A methionine on a surface loop is the landmark of this site on a bacterial DUF192 domain-containing protein. Prolines and a few charged residues lie in the loops around it, and a short helix stands to one side. The binder is a nanobody (VHH) of 112 residues. Every structure and outcome here is a computer prediction, and none has been measured.

Target sequence: MRRLSAFLFCFLLAGPVAAEPALRQLEVSGHVLNVEVAHTQPARARGLMFRQSLPENSGMLFVFPQAGPHSMWMMNTDIPLSVAFLDERGVVLNIAGMMPRTATAHRSAGSAKYALEMNIGWFTARNIKAGTKVTGLDKVPAAE

Starting nanobody: EVQLVESGGGLVQAGGSLRLSCVASGINIAGNTMAWYRQPPGNERDWVATIIGDLTVYADSVKGRFTVSRDNAKNTLYLQMNSLEPEDTATYYCWDFNRKIWGQGTLVTVSS

The predicted pose of the binder on its target:
């Protein structure tokens, strides 16, 4: 009786890296939110383009290479958004509505390191305004 | 057929007031996210105000002067415009984010 079966299976343990961006948890005025982080030039340029919706407490955090005056636009984005510009400490400088079908540039009111985009009215509904501090930024990747 | 019809535009002196209406038919606007936009002559469309349920949000240029509201019984969105300035001259449009439809617009001209 012949029973010879040496099966050597080399399983590659390294699967492909998931294409979905890692979410980071932030907090402002006791409200928890989860953001995709746009810390590279291609990610900042893409932003939320072609997205159809955001979950209620989900958004995008833009990380700029340098603190300074920055502007945001609605390019190919159909989600009505609010943007909060944050200084290096995570303090809100100003908040603006960013609406589809407009070419308006939305400028930071000072030296911004971050821009935080959420669904339109998210900050207003929670009484979040200039001077409020966003926390959880210490674990956000540095800009590239 | 779904339609939004704006009205109430006209010629007004600086410092004056107007109330715009956007009457919806073929949809129920209660609870919808809706907005007012405007297009100044020869310029691109700008956002004015958005209503989300009962929450209102305004562009900085109109904050404190304009009020968006909704009458669900009349299926009508309103824009109350006070302290009008020549820079407010534009065709005003309503927009429904749920159906992604525009109205035809109503012209507001503010003379100095």
């Amino acid at each position: 009786m012949r029973r010879l079966s040496a099966f050597l299976f080399c399983f590659l343990l390294a699967g492909p890296v998931a294409a979905e961006p890692a979410l980071r948890q932030l907090e402002v005025s006791g409200h928890v939110l989860n953001v995709e982080v746009a810390h590279t030039q291609p990610a900042r340029a893409r932003g939320l383009m072609f997205r159809q919706s955001l979950p209620e407490n989900s958004g995008m955090l833009f990380v700029f290479p340098q603190a300074g005056p920055h502007s945001m636009w609605m390019m190919n984005t159909d989600i009505p958004l609010s943007v909060a510009f944050l200084d290096e400490r995570g303090v809100v400088l100003n908040i603006a509505g960013m609406m589809p079908r407009t070419a308006t540039a939305h400028r930071s009111a000072g030296s911004a390191k971050y821009a935080l985009e959420m669904n339109i009215g998210w900050f207003t509904a929670r009484n979040i305004k200039a001077g409020t501090k966003v926390t959880g930024l210490d674990k956000v990747p540095a800009a590239e | 057929e779904v339609q939004l019809v704006e009205s109430g535009g006209g010629l007004v002196q600086a410092g004056g007031s107007l109330r715009l209406s956007c009457v919806a038919s073929g949809i129920n606007i209660a609870g919808n996210t809706m907005a007012w936009y405007r297009q100044p002559p020869g310029n691109e469309r700008d956002w004015v105000a958005t209503i989300i349920g009962d929450l209102t949000v305004y562009a900085d240029s109109v904050k404190g002067r304009f009020t968006v509201s909704r009458d669900n019984a009349k299926n009508t969105l309103y824009l109350q415009m006070n302290s009008l300035e020549p820079e407010d001259t534009a065709t005003y449009y309503c927009w429904d984010f749920n159906r992604k439809i525009w109205g035809q617009g109503t012209l507001v001209t503010v003379s100095s």

Residues are numbered sequentially along each chain, without an antibody numbering scheme. In the starting model, the nanobody's framework residues Tyr37 and Trp47 cover that methionine, the target's Met99. In CDR2, Ile52 and Val57 meet the target's Ile120, while Leu55 reaches toward the helix. Phe97 in CDR3 rests against the target's Pro80 and Pro100. Each variant is compared with its parent, the best design up to that point.

## Variant 1: T56W

Set against the parent, the T56W variant is predicted to bind less well. Thr56, in CDR2, only grazes the target's Thr124, and with tryptophan there the model finds no reliable placement for the nanobody. A large indole may be hard to accommodate at this edge of the interface.

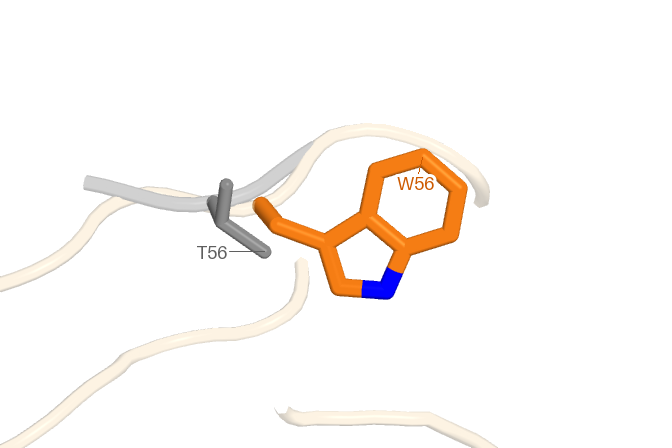
The T56W swap, with no target residue near enough to draw; in the close-ups, old side chains are gray, new ones orange and target residues blue. Each close-up shows one of several predicted models, with close polar atoms joined by dashes; the text counts only contacts that most of the models share.

## Variant 2: L55A

Predicted binding after L55A is reduced. Leu55 of CDR2 lies against the target's Gly121 and the helical residues Thr124 and Ala125. Alanine offers only a methyl group, and the complex can no longer be modelled with confidence. Lost nonpolar contact is a plausible cause in this parent.

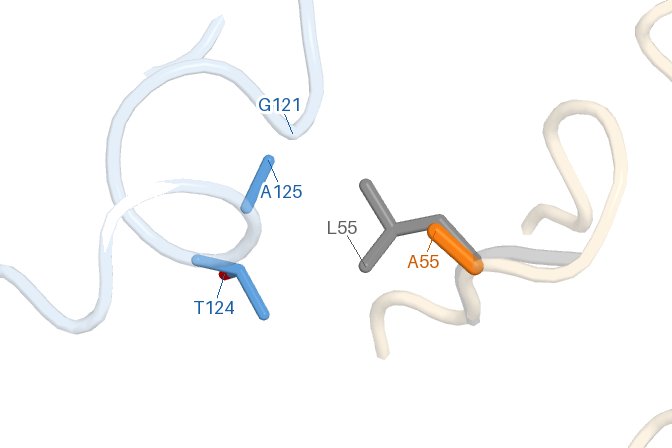
L55A laid onto the parent's pose, with the target's Gly121, Thr124 and Ala125.

## Variant 3: T33I

What T33I does is boost predicted binding. Neither threonine nor isoleucine at this CDR1 position touches the target consistently, so the effect appears indirect. The nanobody's Thr50 gains contact with the target's Met99, while its Phe97 leaves the target's Pro100. Exchanging a hydroxyl for more hydrocarbon may help neighboring side chains settle. This variant becomes the parent.

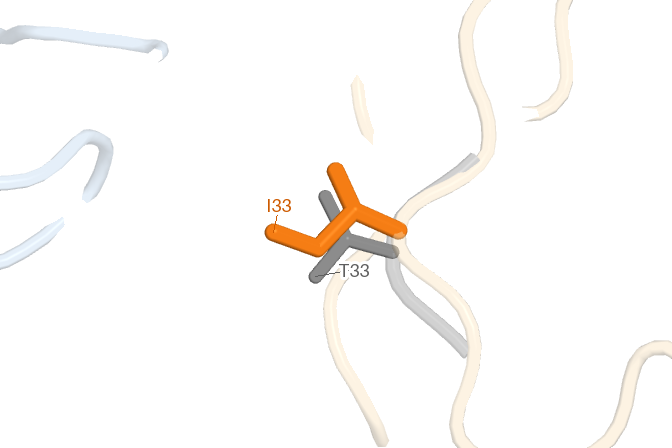
The T33I swap, with no target residue close enough to be drawn.

## Variant 4: I52Y

Introduce I52Y and the result is a steep decline in predicted binding. Ile52 of CDR2 makes a hydrophobic contact with the target's Ile120, whereas the tyrosine variant has no dependable bound arrangement. A long, rigid ring probably does not fit where the branched aliphatic side chain sits.

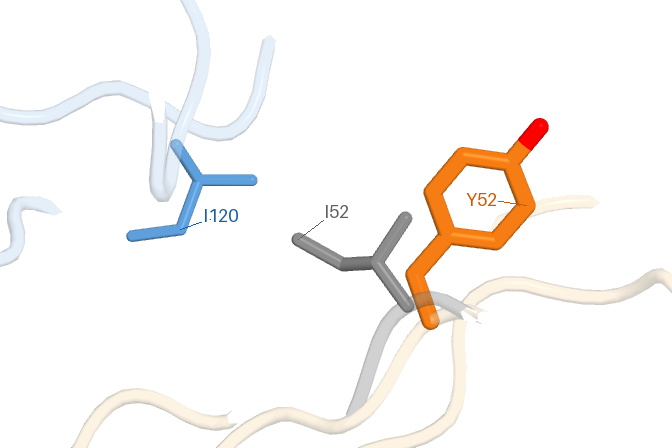
I52Y laid onto the parent's pose, beside the target's Ile120.

## Variant 5: T56W

Introducing T56W into the parent carrying Ile33 is expected to lower binding sharply. Threonine's faint contact with the target's Thr124 again gives way to an uncertain complex. The CDR1 swap has evidently not made tryptophan acceptable here.

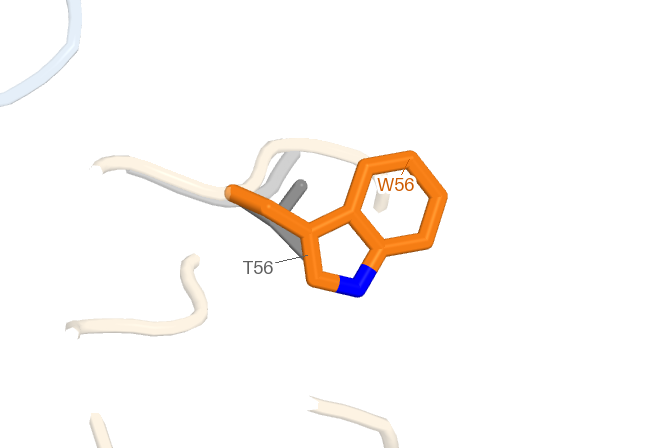
T56W in the Ile33 background, with no target residue within drawing range.

## Variant 6: K100G

The K100G variant is computed to be far inferior to its parent in binding. Lys100, in CDR3, only brushes the target's Asp78, yet without it the model cannot place the nanobody convincingly. So light a contact hardly explains the loss. Glycine removes a positive charge near an acidic residue and also loosens the backbone, and either could matter.

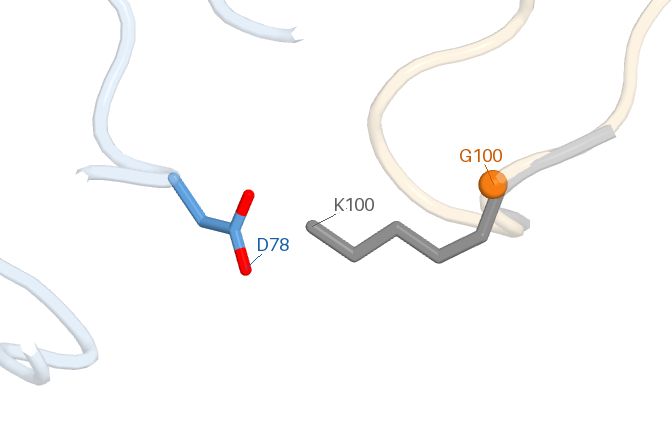
K100G laid onto the parent's pose, near the target's Asp78.

## Variant 7: F97L

After F97L, predicted binding is essentially unchanged. Phe97 of CDR3 leans on the target's Pro80; leucine keeps that contact and also reaches the target's Pro100. Proline rings offer a nonpolar surface that either side chain can apparently cover. With no clear gain, the parent keeps phenylalanine.

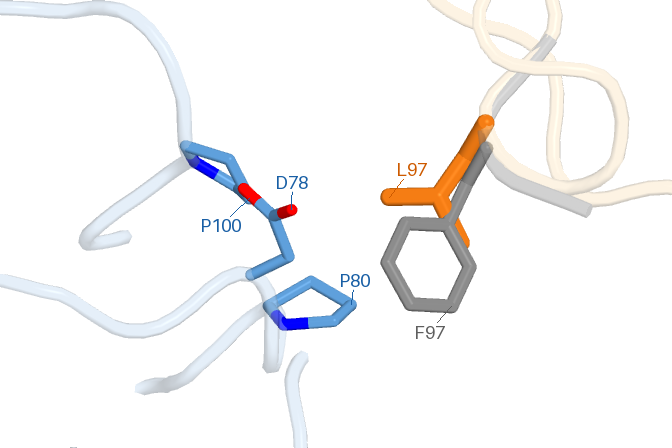
F97L with the target's Asp78, Pro80 and Pro100.

## Variant 8: F97W

The F97W swap strengthens predicted binding. Tryptophan preserves the contact with the target's Pro80 and adds a hydrogen bond to the backbone of its Asp78. The indole has an NH donor that phenylalanine and leucine both lack, which may explain its advantage.

The surroundings change too. The nanobody's Lys100 now forms a salt bridge with Asp78, and its Trp95 meets the target's Met99 as Tyr37 loses that contact. Trp97 is carried forward with Ile33.

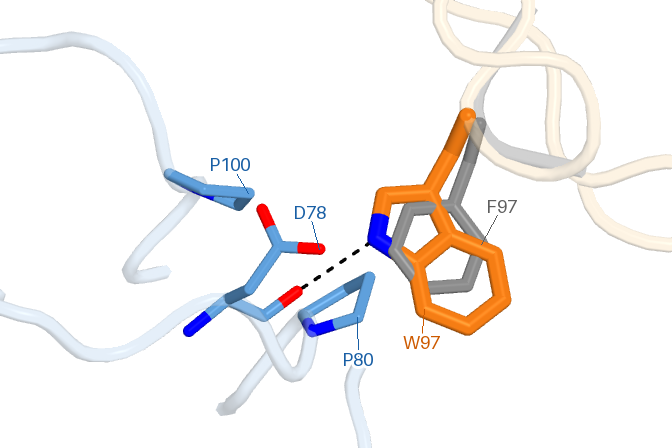
F97W with the target's Asp78, Pro80 and Pro100.

## Variant 9: V57M+K100Y

Introduce V57M+K100Y and predicted binding falls a long way. In the parent, Val57 of CDR2 touches the target's Ile120, and Lys100 pairs with its Asp78. The variant yields no trustworthy complex. Tyrosine cannot supply the charge for a salt bridge, and methionine is longer and more flexible than valine. The blame cannot be divided, although the result agrees with the earlier cost of removing Lys100.

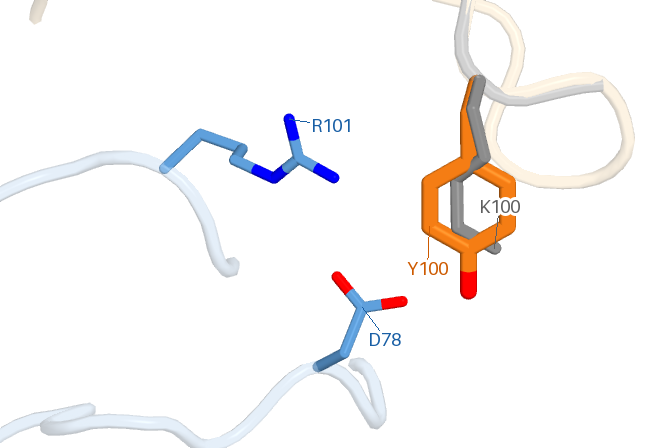
The K100Y swap of this pair, laid onto the parent's pose, with the target's Asp78 and Arg101.

## Variant 10: T56L

Introducing T56L is predicted to weaken binding. Leucine, like threonine, makes only glancing contact with the target's Thr124, and the nanobody's Tyr37 regains contact with Met99. These contacts do not account for the decline. Since leucine and tryptophan both fare poorly, a small polar residue may simply suit this CDR2 position better.

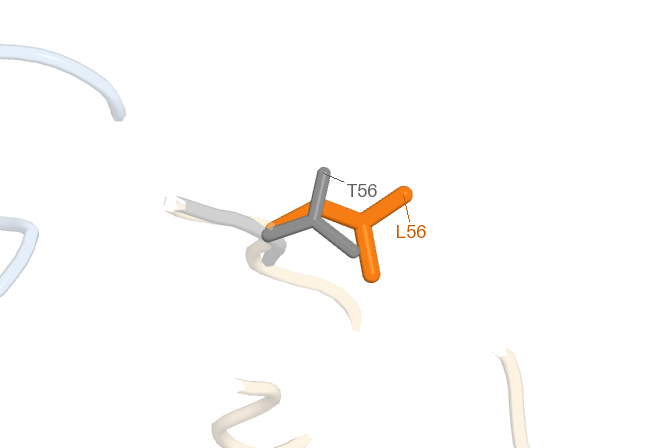
The T56L swap, with no target residue near enough to appear.

## Variant 11: T50I+W97V

Against the parent, the T50I+W97V variant is predicted to bind far less well. Thr50 of CDR2 had rested against the target's Met99, and Trp97 had engaged Pro80 and the Asp78 backbone. No credible binding arrangement emerges after the swaps. Valine's short side chain cannot replace the indole's hydrogen bond, but isoleucine at position 50 may contribute to the loss as well.

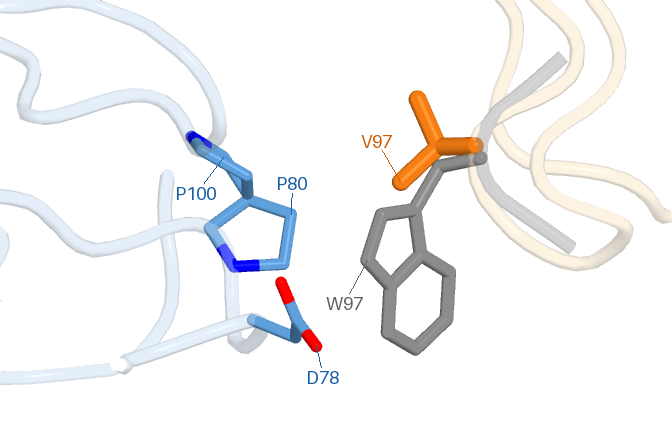
The W97V swap of this pair, with the target's Asp78, Pro80 and Pro100.

## Variant 12: I52Y+L55Y

Predicted binding after I52Y+L55Y is greatly reduced. The parent's aliphatic side chains cover the target's Ile120 and the start of the helix, and with tyrosines in their place the nanobody's position becomes uncertain. Crowding is a reasonable inference. I52Y was already very costly alone, so little can be concluded about Tyr55.

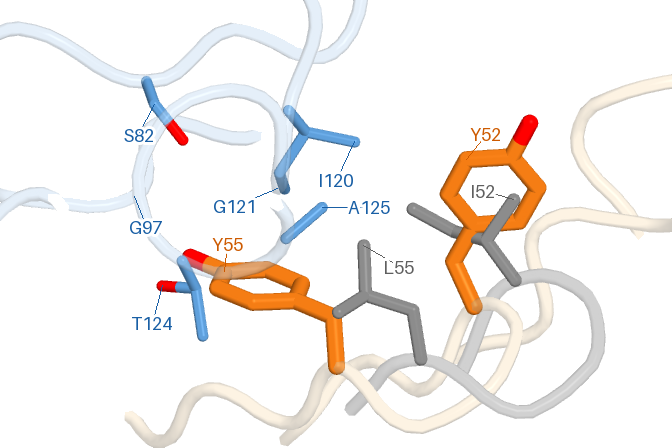
I52Y+L55Y with target residues including Ile120, Gly121, Thr124 and Ala125.

## Variant 13: L55A

In the parent carrying Ile33 and Trp97, L55A lowers predicted binding. Alanine retains contact with the target's Ala125 but loses Gly121 and Thr124. The nanobody's Ile33 now reaches Ile120, while its Trp95 leaves the target's Met99 and its Trp102 leaves Arg101. Shortening this side chain alone seems to disturb the fit well beyond CDR2.

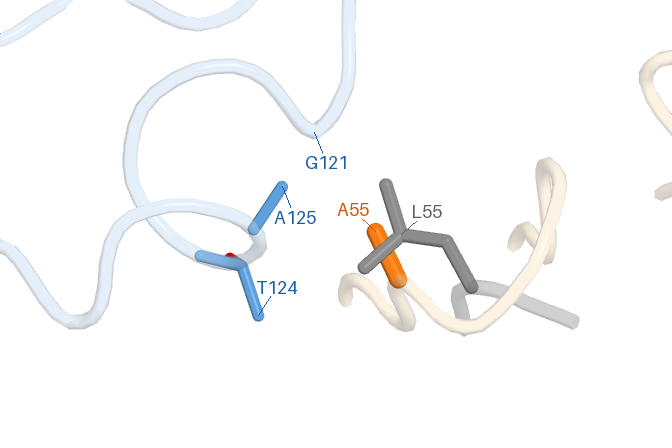
L55A with the target's Gly121, Thr124 and Ala125.

## Variant 14: I52V+L55A

Introduce I52V+L55A and the model predicts an improvement in binding. Val52 keeps the contact with the target's Ile120, and Ala55 touches Gly121, Thr124 and Ala125, just as leucine did. The nanobody's Ile33 again reaches Ile120, this time without the losses at Met99 and Arg101.

This variant differs from the preceding one only by I52V, so valine makes the difference when Ala55 is present. Trimming position 52 may let CDR2 sit close enough for alanine to meet the helix fully. Whether I52V would help alone is untested. Both swaps enter the parent.

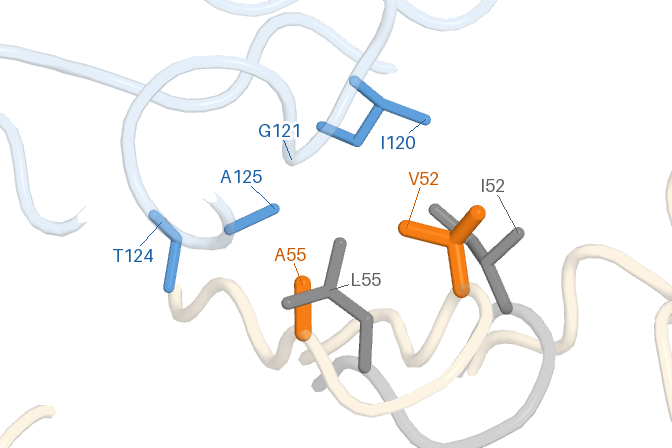
I52V+L55A with the target's Ile120, Gly121, Thr124 and Ala125.

## Variant 15: W97L

Introducing W97L is expected to cut binding substantially. Leucine touches the target's Pro80 and Pro100, but the hydrogen bond to the Asp78 backbone disappears, as does the contact between the nanobody's Trp95 and Met99. Leucine could stand in for phenylalanine earlier, so its shortfall here suggests that tryptophan supplies more than a hydrophobic surface. The parent keeps Trp97.

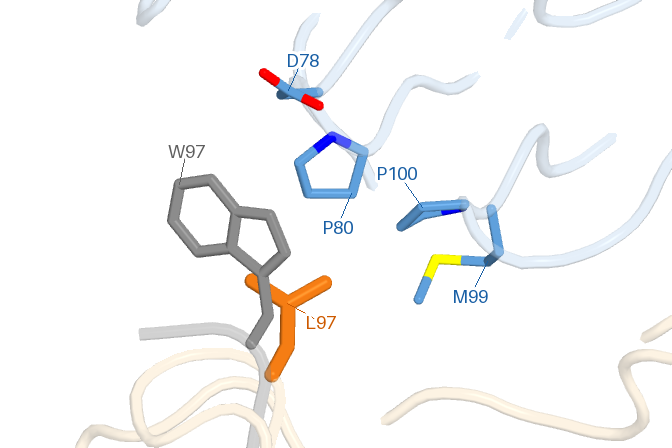
W97L with the target's Asp78, Pro80, Met99 and Pro100.

## The resulting design

The best design overall is variant 14, which carries T33I+I52V+L55A+F97W. It is predicted to bind far better than the starting nanobody, and its modelled interface is moderately confident.

Final nanobody: EVQLVESGGGLVQAGGSLRLSCVASGINIAGNIMAWYRQPPGNERDWVATIVGDATVYADSVKGRFTVSRDNAKNTLYLQMNSLEPEDTATYYCWDWNRKIWGQGTLVTVSS

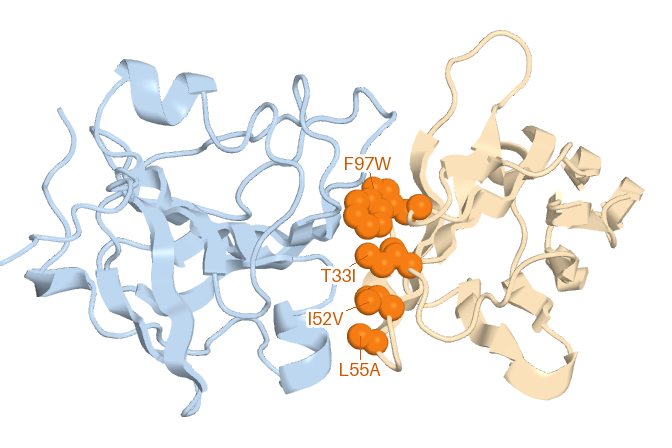
The whole final complex, with the target pale blue, the nanobody pale orange and side chains that differ from the start shown as orange spheres.

## What the target asks of a binder

At the target's Asp78 and Pro80, the predictions favor tryptophan at binder position 97, covering the proline and donating a hydrogen bond to the backbone. Beside it they favor Lys100, whose charge complements Asp78.

Around the target's Ile120 and the adjoining helix, they favor compact nonpolar side chains: Ile33, Val57, and Val52 together with Ala55. The target's stretch from Met99 to Arg101 is covered by the binder's Tyr37, Trp47, Thr50, Trp95 and Trp102, although none of these was varied on its own.

The predictions disfavor tyrosine at binder position 52, tryptophan or leucine at 56, replacing Trp97 with an aliphatic residue, and removing Lys100. They also disfavor Ala55 while Ile52 remains, so the sizes of those two side chains are best chosen together.